Client: Which surface of the target, an archaeal DUF3783 domain-containing protein, does my minibinder cover?

Target: MILLIGFRDDEVERIEEVLGEEVFSVGEGGLNREVSEVLSSPRDYHGYADVGGKFLIMHEIPGERVGEIVKGVKGVVGEVIPATTTPTSLRWRLSDLLEELKKEDEYFRSLRSPPNTS

Starting binder: SESNISPEMKKIIDKAVEVVMKMVKKAKEKGKEDEFLEELGDLFNIPAEDFAEYFSEEYGPEKAKKLKKLMKKIPASDEAFQLFKKKVKKRLA

The predicted pose of the binder on its target:
Amino acid sequence: MILLIGFRDDEVERIEEVLGEEVFSVGEGGLNREVSEVLSSPRDYHGYADVGGKFLIMHEIPGERVGEIVKGVKGVVGEVIPATTTPTSLRWRLSDLLEELKKEDEYFRSLRSPPNTS
Amino acid sequence: SESNISPEMKKIIDKAVEVVMKMVKKAKEKGKEDEFLEELGDLFNIPAEDFAEYFSEEYGPEKAKKLKKLMKKIPASDEAFQLFKKKVKKRLA
Repeated sequence: MILLIGFRDDEVERIEEVLGEEVFSVGEGGLNREVSEVLSSPRDYHGYADVGGKFLIMHEIPGERVGEIVKGVKGVVGEVIPATTTPTSLRWRLSDLLEELKKEDEYFRSLRSPPNTS
Repeated sequence: SESNISPEMKKIIDKAVEVVMKMVKKAKEKGKEDEFLEELGDLFNIPAEDFAEYFSEEYGPEKAKKLKKLMKKIPASDEAFQLFKKKVKKRLA
């Protein structure tokens, strides 16, 4: 199952076309829910959420397919913060998971060289 | 730091960290360090068993194959994967 958070409807449609499978756009109503709860009824939380980024959550996706999905999504939107679910993260509130993912992304972004400065 | 991870697992982790660092060096030699660091950051949120399948072969196909083999031995939701990530971050600092 594939969850998208922070994507516009036109972006979601293009991603479904590129990937050839259904994806679920999660709105603000899902942010206070456990990840496992959203995954059990993703259409109940359908919508848009402005979370300061674009997040791709993959649940029970074969490892070889994970890389294809990430590359496909990046082809549509340029930047995405991807993650797969774990037994631990499934119990997290979605908003807390997104914040943790954002921290990890900021760390690696801080390691990348600024353009022509030192 | 001290952890309850077996000596055999620590050896596997250290080998995996060394392979990652060699790939960083290769990416830097190709002028593609920033692209590799972005890919590496994306992979840190992916369980270890899936991590190696995602990982680009552009920065050393034999190293990528070796990393894939090593990462399959590191449990995705375990302290071992967290130790691996911690060691890579320390080496990148």

Consultant: It spans the target's helix around Val66 and Lys74, the stretch from Pro82 to Thr84, and the helix carrying Glu104, Tyr107, Phe108 and Leu111, followed by Arg112. All structures and outcomes here come from computer prediction, not laboratory measurement.

Client: In my second helix, Glu38 and Asp42 form salt bridges with target Lys74, Glu38 also with Arg112, and Leu40 rests against Phe108. Would Glu38Asp, Leu40His and Asp42Glu compromise the hold?

Consultant: Yes, severely, by prediction. No reliable bound arrangement emerges. Altered acid lengths or a polar ring beside Phe108 could be responsible.

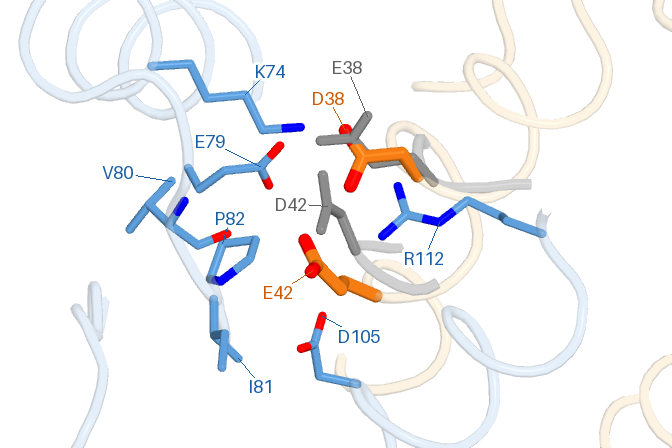
Binder Asp42Glu and Glu38Asp near target Lys74 and Arg112, with old side chains gray, new ones orange and target residues blue. Here and below, any dashes link polar atoms that lie close in one sampled model; the description keeps to bonds found in a majority of the models.

Client: Asp50, in my third helix, touches target Gly63; Lys89, in my fifth, pairs with Glu104 and contacts Tyr107. Could Leu40Tyr, Asp50Trp and Lys89Gln cost some grip?

Consultant: Yes, the predicted grip loosens greatly, and the placement is again uncertain. Added bulk or lost charge might explain it.

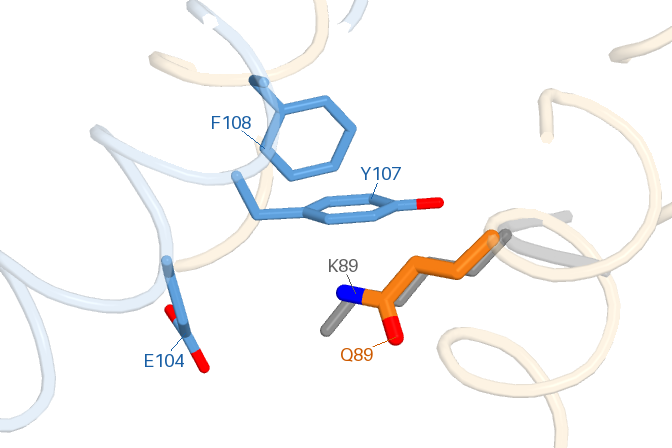
Lys89Gln near target Glu104 and Tyr107.

Client: Asp34, in my second helix, touches target Arg112 and hydrogen-bonds to Ser113's backbone. Does Asp34Val with Lys89Gln at least match the start?

Consultant: No, it is predicted to fall far short, without a dependable binding position. Both substitutions remove polar bonding groups, so either could matter.

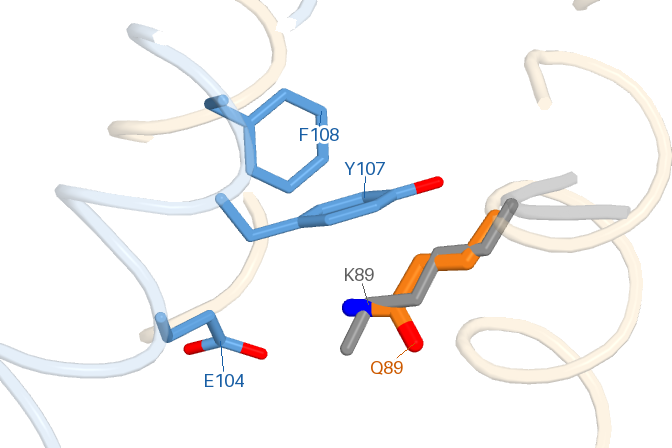
Lys89Gln beside target Glu104, Tyr107 and Phe108.

Client: My third-helix Glu53 grazes target Glu64, and loop residue Ser77 grazes Pro87. True or false: Glu53Tyr with Ser77Asp strengthens binding.

Consultant: True, predicted binding improves, making this the working design. Asp77 touches target Thr86 and hydrogen-bonds to Thr88, while Tyr53 finds no consistent partner. The new bond may help, as may removing an acid near Glu64.

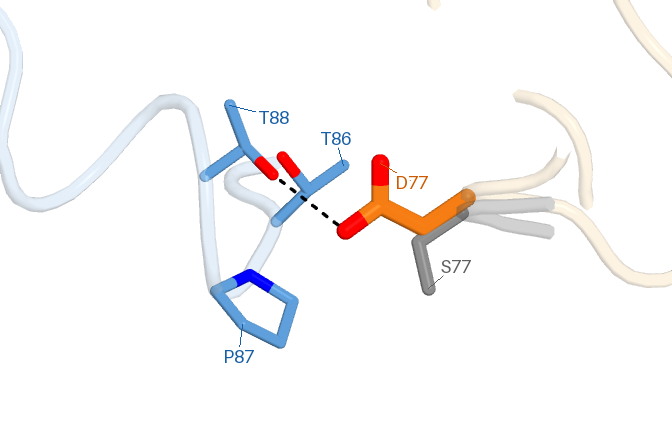
Ser77Asp near target Thr86, Pro87 and Thr88.

Client: My loop residue Ile46 contacts target Val66 and Pro82 through Thr84, Pro47 brushes Thr84, and Asp50 meets Gly63. Would Ile46Met, Pro47Asp and Asp50Asn compromise the hold?

Consultant: Unlikely; the modelled hold tightens, and all three carry forward. Met46 retains Val66, Pro82 and Thr84, while Asn50 makes only glancing contacts. Asp47 forms a backbone hydrogen bond to Thr84, perhaps because it has the amide hydrogen that proline lacks.

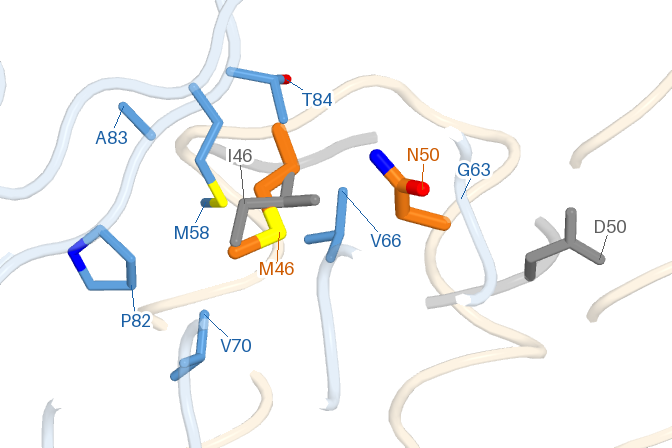
Ile46Met and Asp50Asn near target Gly63, Val66 and Thr84.

Client: My Leu40 meets target Phe108, Asp47 bonds to Thr84, and fifth-helix Leu92 rests on Leu111. Could Leu40Glu, Asp47Glu and Leu92Glu cost grip?

Consultant: Yes, a great deal, in the prediction. Glu40 and Glu47 keep those contacts, but Glu92 only skims Phe108 and Leu111. Charges probably suit this hydrophobic patch poorly.

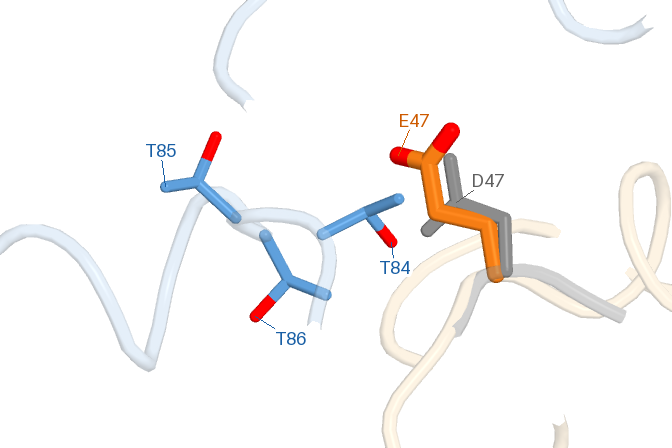
Asp47Glu beside target Thr84.

Client: My Asp77 bonds to target Thr88's side chain and backbone. Does Asp77Glu, with Leu92Asn at the Leu111 contact, match the working design?

Consultant: No, it is expected to fall well short. Glu77 loses the backbone bond and Asn92 hardly reaches Leu111, so side-chain length may matter at both.

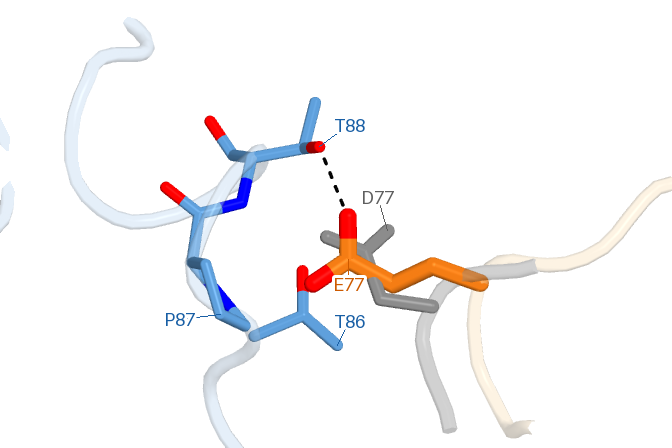
Asp77Glu near target Thr86 and Thr88.

Client: My Asp34 now bonds to target Ser113's side chain and backbone, and Leu92 still meets Leu111. True or false: Asp34Glu with Leu92Gln strengthens binding.

Consultant: False; predicted binding weakens. Gln92 maintains contact, though with a polar group. Glu34 loses Ser113 and only brushes Arg112, suggesting it is too long.

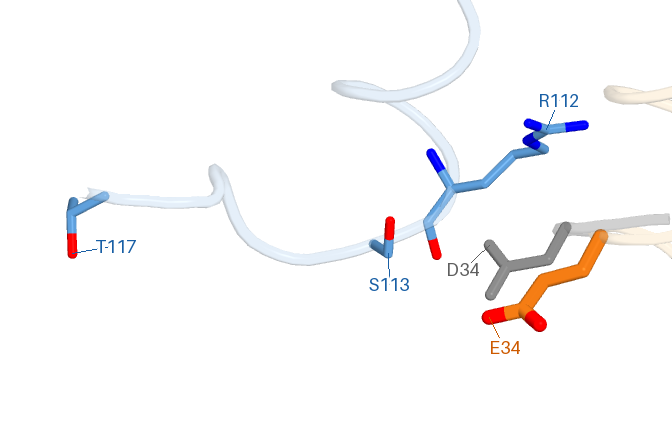
Asp34Glu near target Arg112 and Ser113.

Client: My second-helix Leu43 has no regular partner. Would Leu43Ala, with Asp34Asn at the Ser113 contact, compromise the hold?

Consultant: Unlikely; the computed hold tightens, and this becomes the working design. Asn34 keeps the bond to Ser113's backbone, and Ala43 stays clear of the target. Binder Asp47 and Asn50 gain contacts with Thr84, but why is unclear.

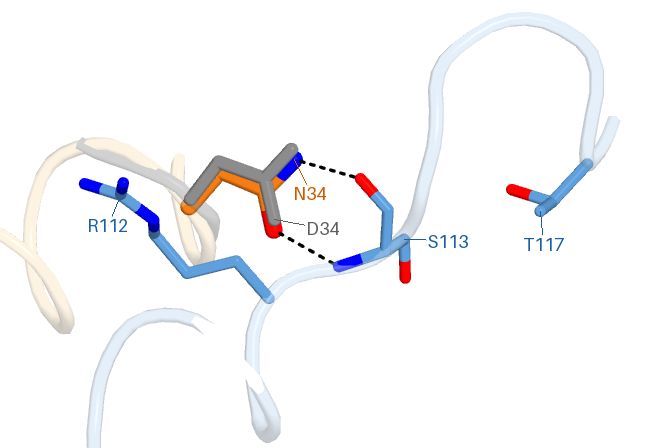
Asp34Asn near target Arg112 and Ser113.

Client: My Met46 lies against target Val66, Pro82 and Thr84, and Lys89 pairs with Glu104. Could Met46Trp and Lys89Leu cost grip?

Consultant: Yes, the modelled grip loosens sharply. Trp46 trades Pro82 for Val70 and Ala83, and binder Asp47 loses a Thr84 bond. Leu89 touches Tyr107 and Phe108, which may not compensate for the missing salt bridge.

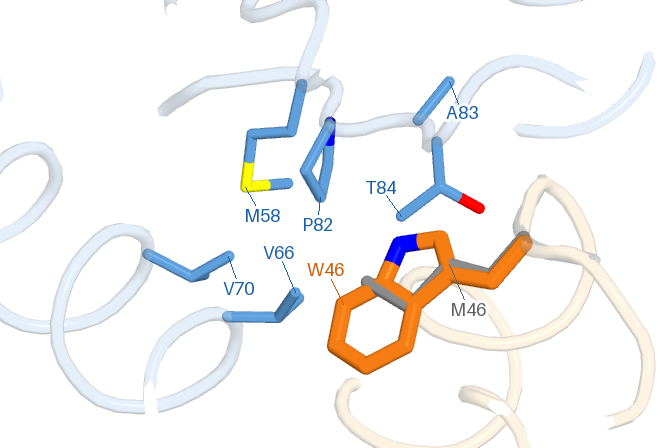
Met46Trp near target Val66, Val70 and Pro82.

Client: My Asn50 touches target Thr84, while loop residue Ala76 has no steady partner. Does Asn50Asp with Ala76Ser equal the working design?

Consultant: Yes, it roughly matches it in prediction, but isn't retained. Ser76 remains unengaged. Binder Asp50 gains a Thr84 hydrogen bond as Asp47 loses one, possibly an even exchange.

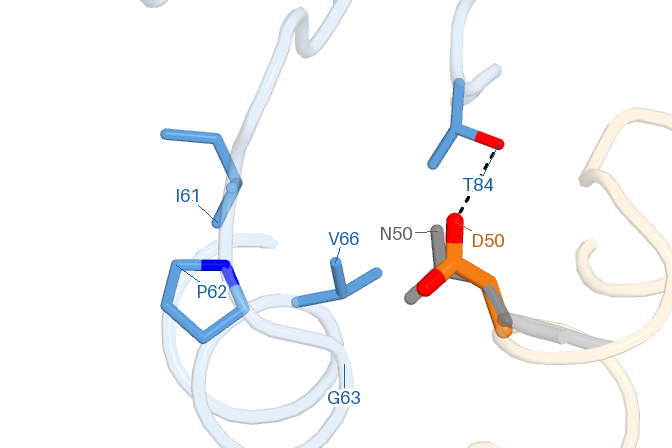
Asn50Asp near target Gly63 and Thr84.

Client: My second-helix Gly41 skims target Phe108, and third-helix Tyr54 covers Gly67 and Val70. True or false: Gly41Ala with Tyr54Trp strengthens binding.

Consultant: False; predicted binding weakens. Ala41 meets Phe108 and Trp54 adds Val66, but binder Met46 loses Val66 and Glu38 loses its Lys74 salt bridge. The extra bulk may displace neighbours.

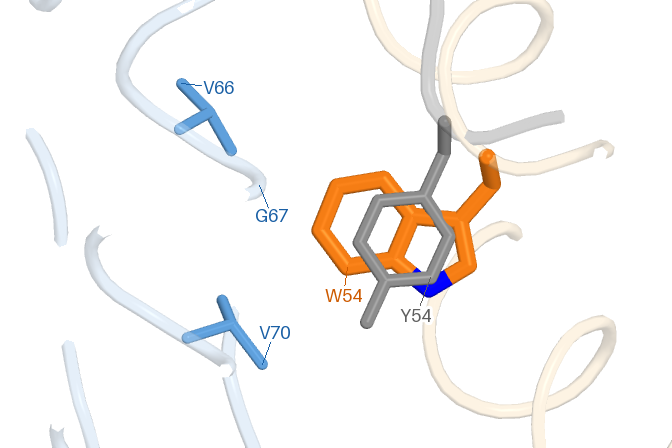
Tyr54Trp near target Val66, Gly67 and Val70.

Client: My second-helix Asn45 touches target Ala83 and Leu101 and pairs backbones with Thr84; Asn34 holds Ser113, and Leu40 meets Phe108. Would Asn34Ala, Leu40Met and Asn45Tyr compromise the hold?

Consultant: Yes, heavily, the prediction suggests. Met40 keeps Phe108, but Ala34 loses Ser113, and binder Glu38 loses its Arg112 salt bridge. Tyr45 bonds to Glu100 rather than Thr84, perhaps because its ring cannot fit the original spot.

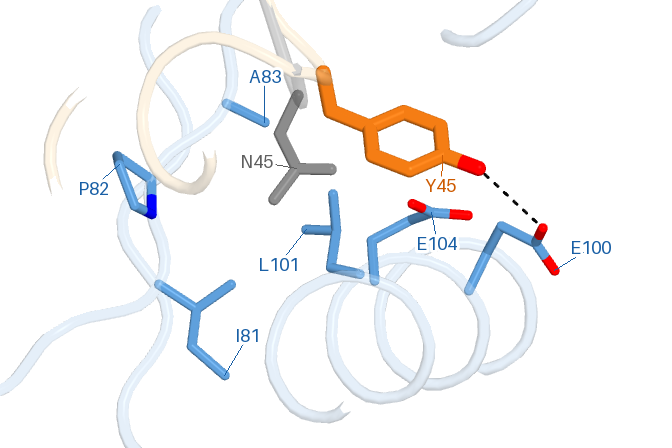
Asn45Tyr near target Ala83, Glu100 and Leu101.

Client: My Tyr53 now touches target Gly63. Could Tyr53Gly, with Asn34Asp at the Ser113 contact, cost grip?

Consultant: No, the predicted grip stays about the same, and the working design stands. Asp34 regains a bond to Ser113's side chain, while Gly53 loses contact. Either both matter little or they offset each other.

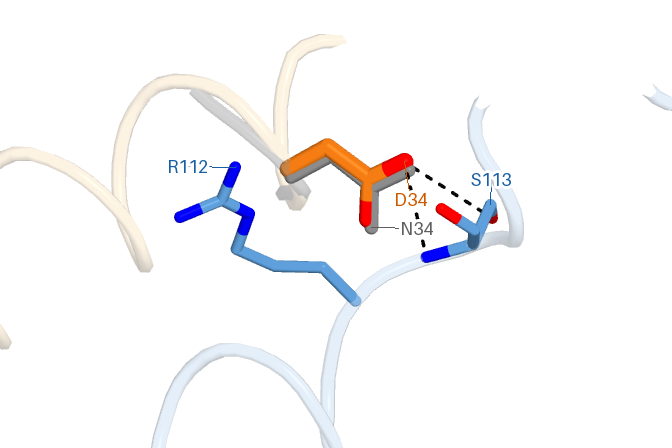
Asn34Asp beside target Arg112 and Ser113.

Client: My fifth-helix Asp78 bonds to target Thr88, Met46 touches Pro82, and Lys89 pairs with Glu104. Does the Met46Leu, Asp78Phe and Lys89Glu mutant match the working design?

Consultant: No, it is predicted to fall short. Leu46 exchanges Pro82 for Ala83, Phe78 loses Thr88, and Glu89, despite a backbone bond to Tyr107, faces a like charge in Glu104. Each could contribute.

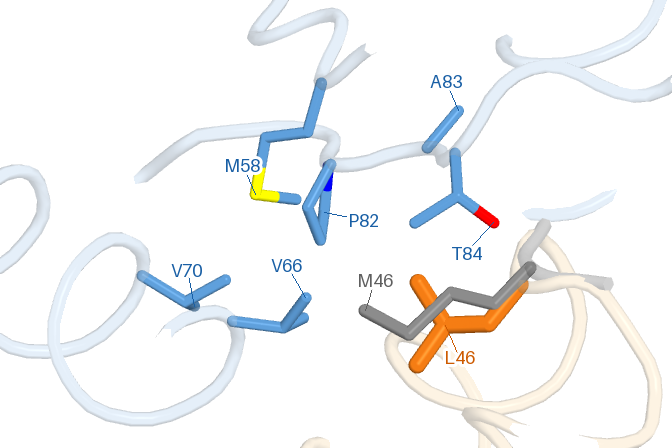
Met46Leu near target Val66, Pro82 and Ala83.

Client: My Gly41 skims target Phe108, Asp42 pairs with Lys74, and Met46 contacts Val66 and Pro82. True or false: Gly41Phe, Asp42Asn and Met46Gln strengthen binding.

Consultant: False; predicted binding is much weaker. Phe41 reaches Ile81, Glu104, Asp105 and Phe108, but Asn42 loses the salt bridge and Gln46 leaves Val66 and Pro82, bonding to Thr84. Those losses may outweigh the added packing.

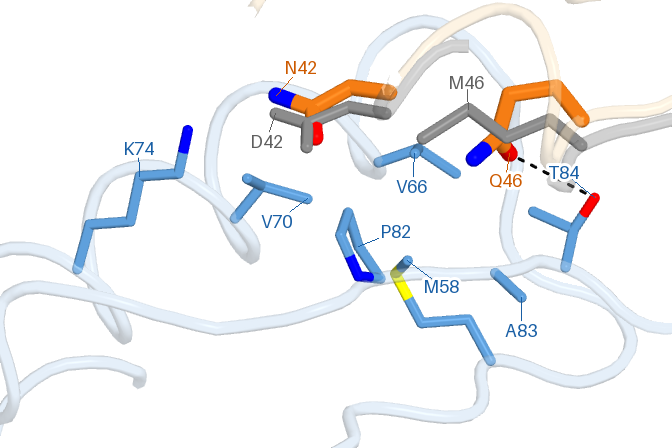
Met46Gln and Asp42Asn near target Val66, Lys74 and Thr84.

Client: My second-helix Phe44 rests on target Phe108. Would Phe44Tyr, with Met46Asn at the Val66 and Pro82 contact, compromise the hold?

Consultant: Yes, the expected hold is far weaker. Tyr44 keeps Phe108, while Asn46 abandons Val66 and Pro82 and hydrogen-bonds to Thr84. Polar bonds seem a poor replacement for packing here, though the added hydroxyl could also hurt.

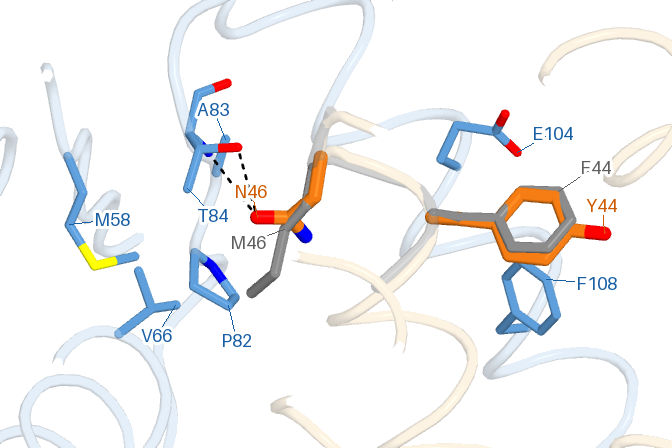
Met46Asn and Phe44Tyr near target Val66, Thr84 and Phe108.

Client: Which design is best overall?

Consultant: The one carrying Asp34Asn, Leu43Ala, Ile46Met, Pro47Asp, Asp50Asn, Glu53Tyr and Ser77Asp. It is predicted to bind far better than the start, with a confidently modelled interface.

Final binder: SESNISPEMKKIIDKAVEVVMKMVKKAKEKGKENEFLEELGDAFNMDAENFAYYFSEEYGPEKAKKLKKLMKKIPADDEAFQLFKKKVKKRLA

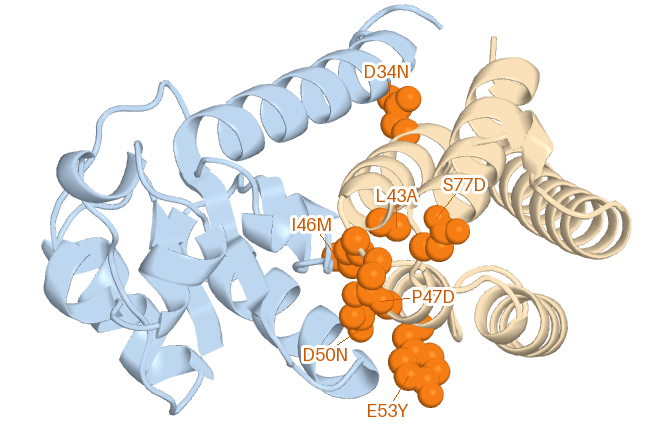
The whole final complex, with the target pale blue, the binder pale orange and changed side chains as orange spheres.

Client: What does this target want from a binder?

Consultant: Substitutions came in groups, so individual roles are inferred. The predictions favor hydrophobic binder residues Leu37, Leu40, Phe44 and Leu92 over target Phe108 and Leu111, Met46 against Val66 and Pro82, and Tyr54 over Gly67 and Val70. They favor acids at binder positions 38 and 42 facing Lys74 and Arg112, and lysine at 89 facing Glu104.

Short polar side chains suit the rest: binder Asn or Asp at 34 for target Ser113, Asn45, Asp47 and Asn or Asp at 50 around Thr84, and Asp77 and Asp78 near Thr88. The predictions discourage polar residues at binder positions 40, 46 and 92, larger rings at 45, 46 and 54, lengthening the acids at 34 and 77, and giving up the salt bridges.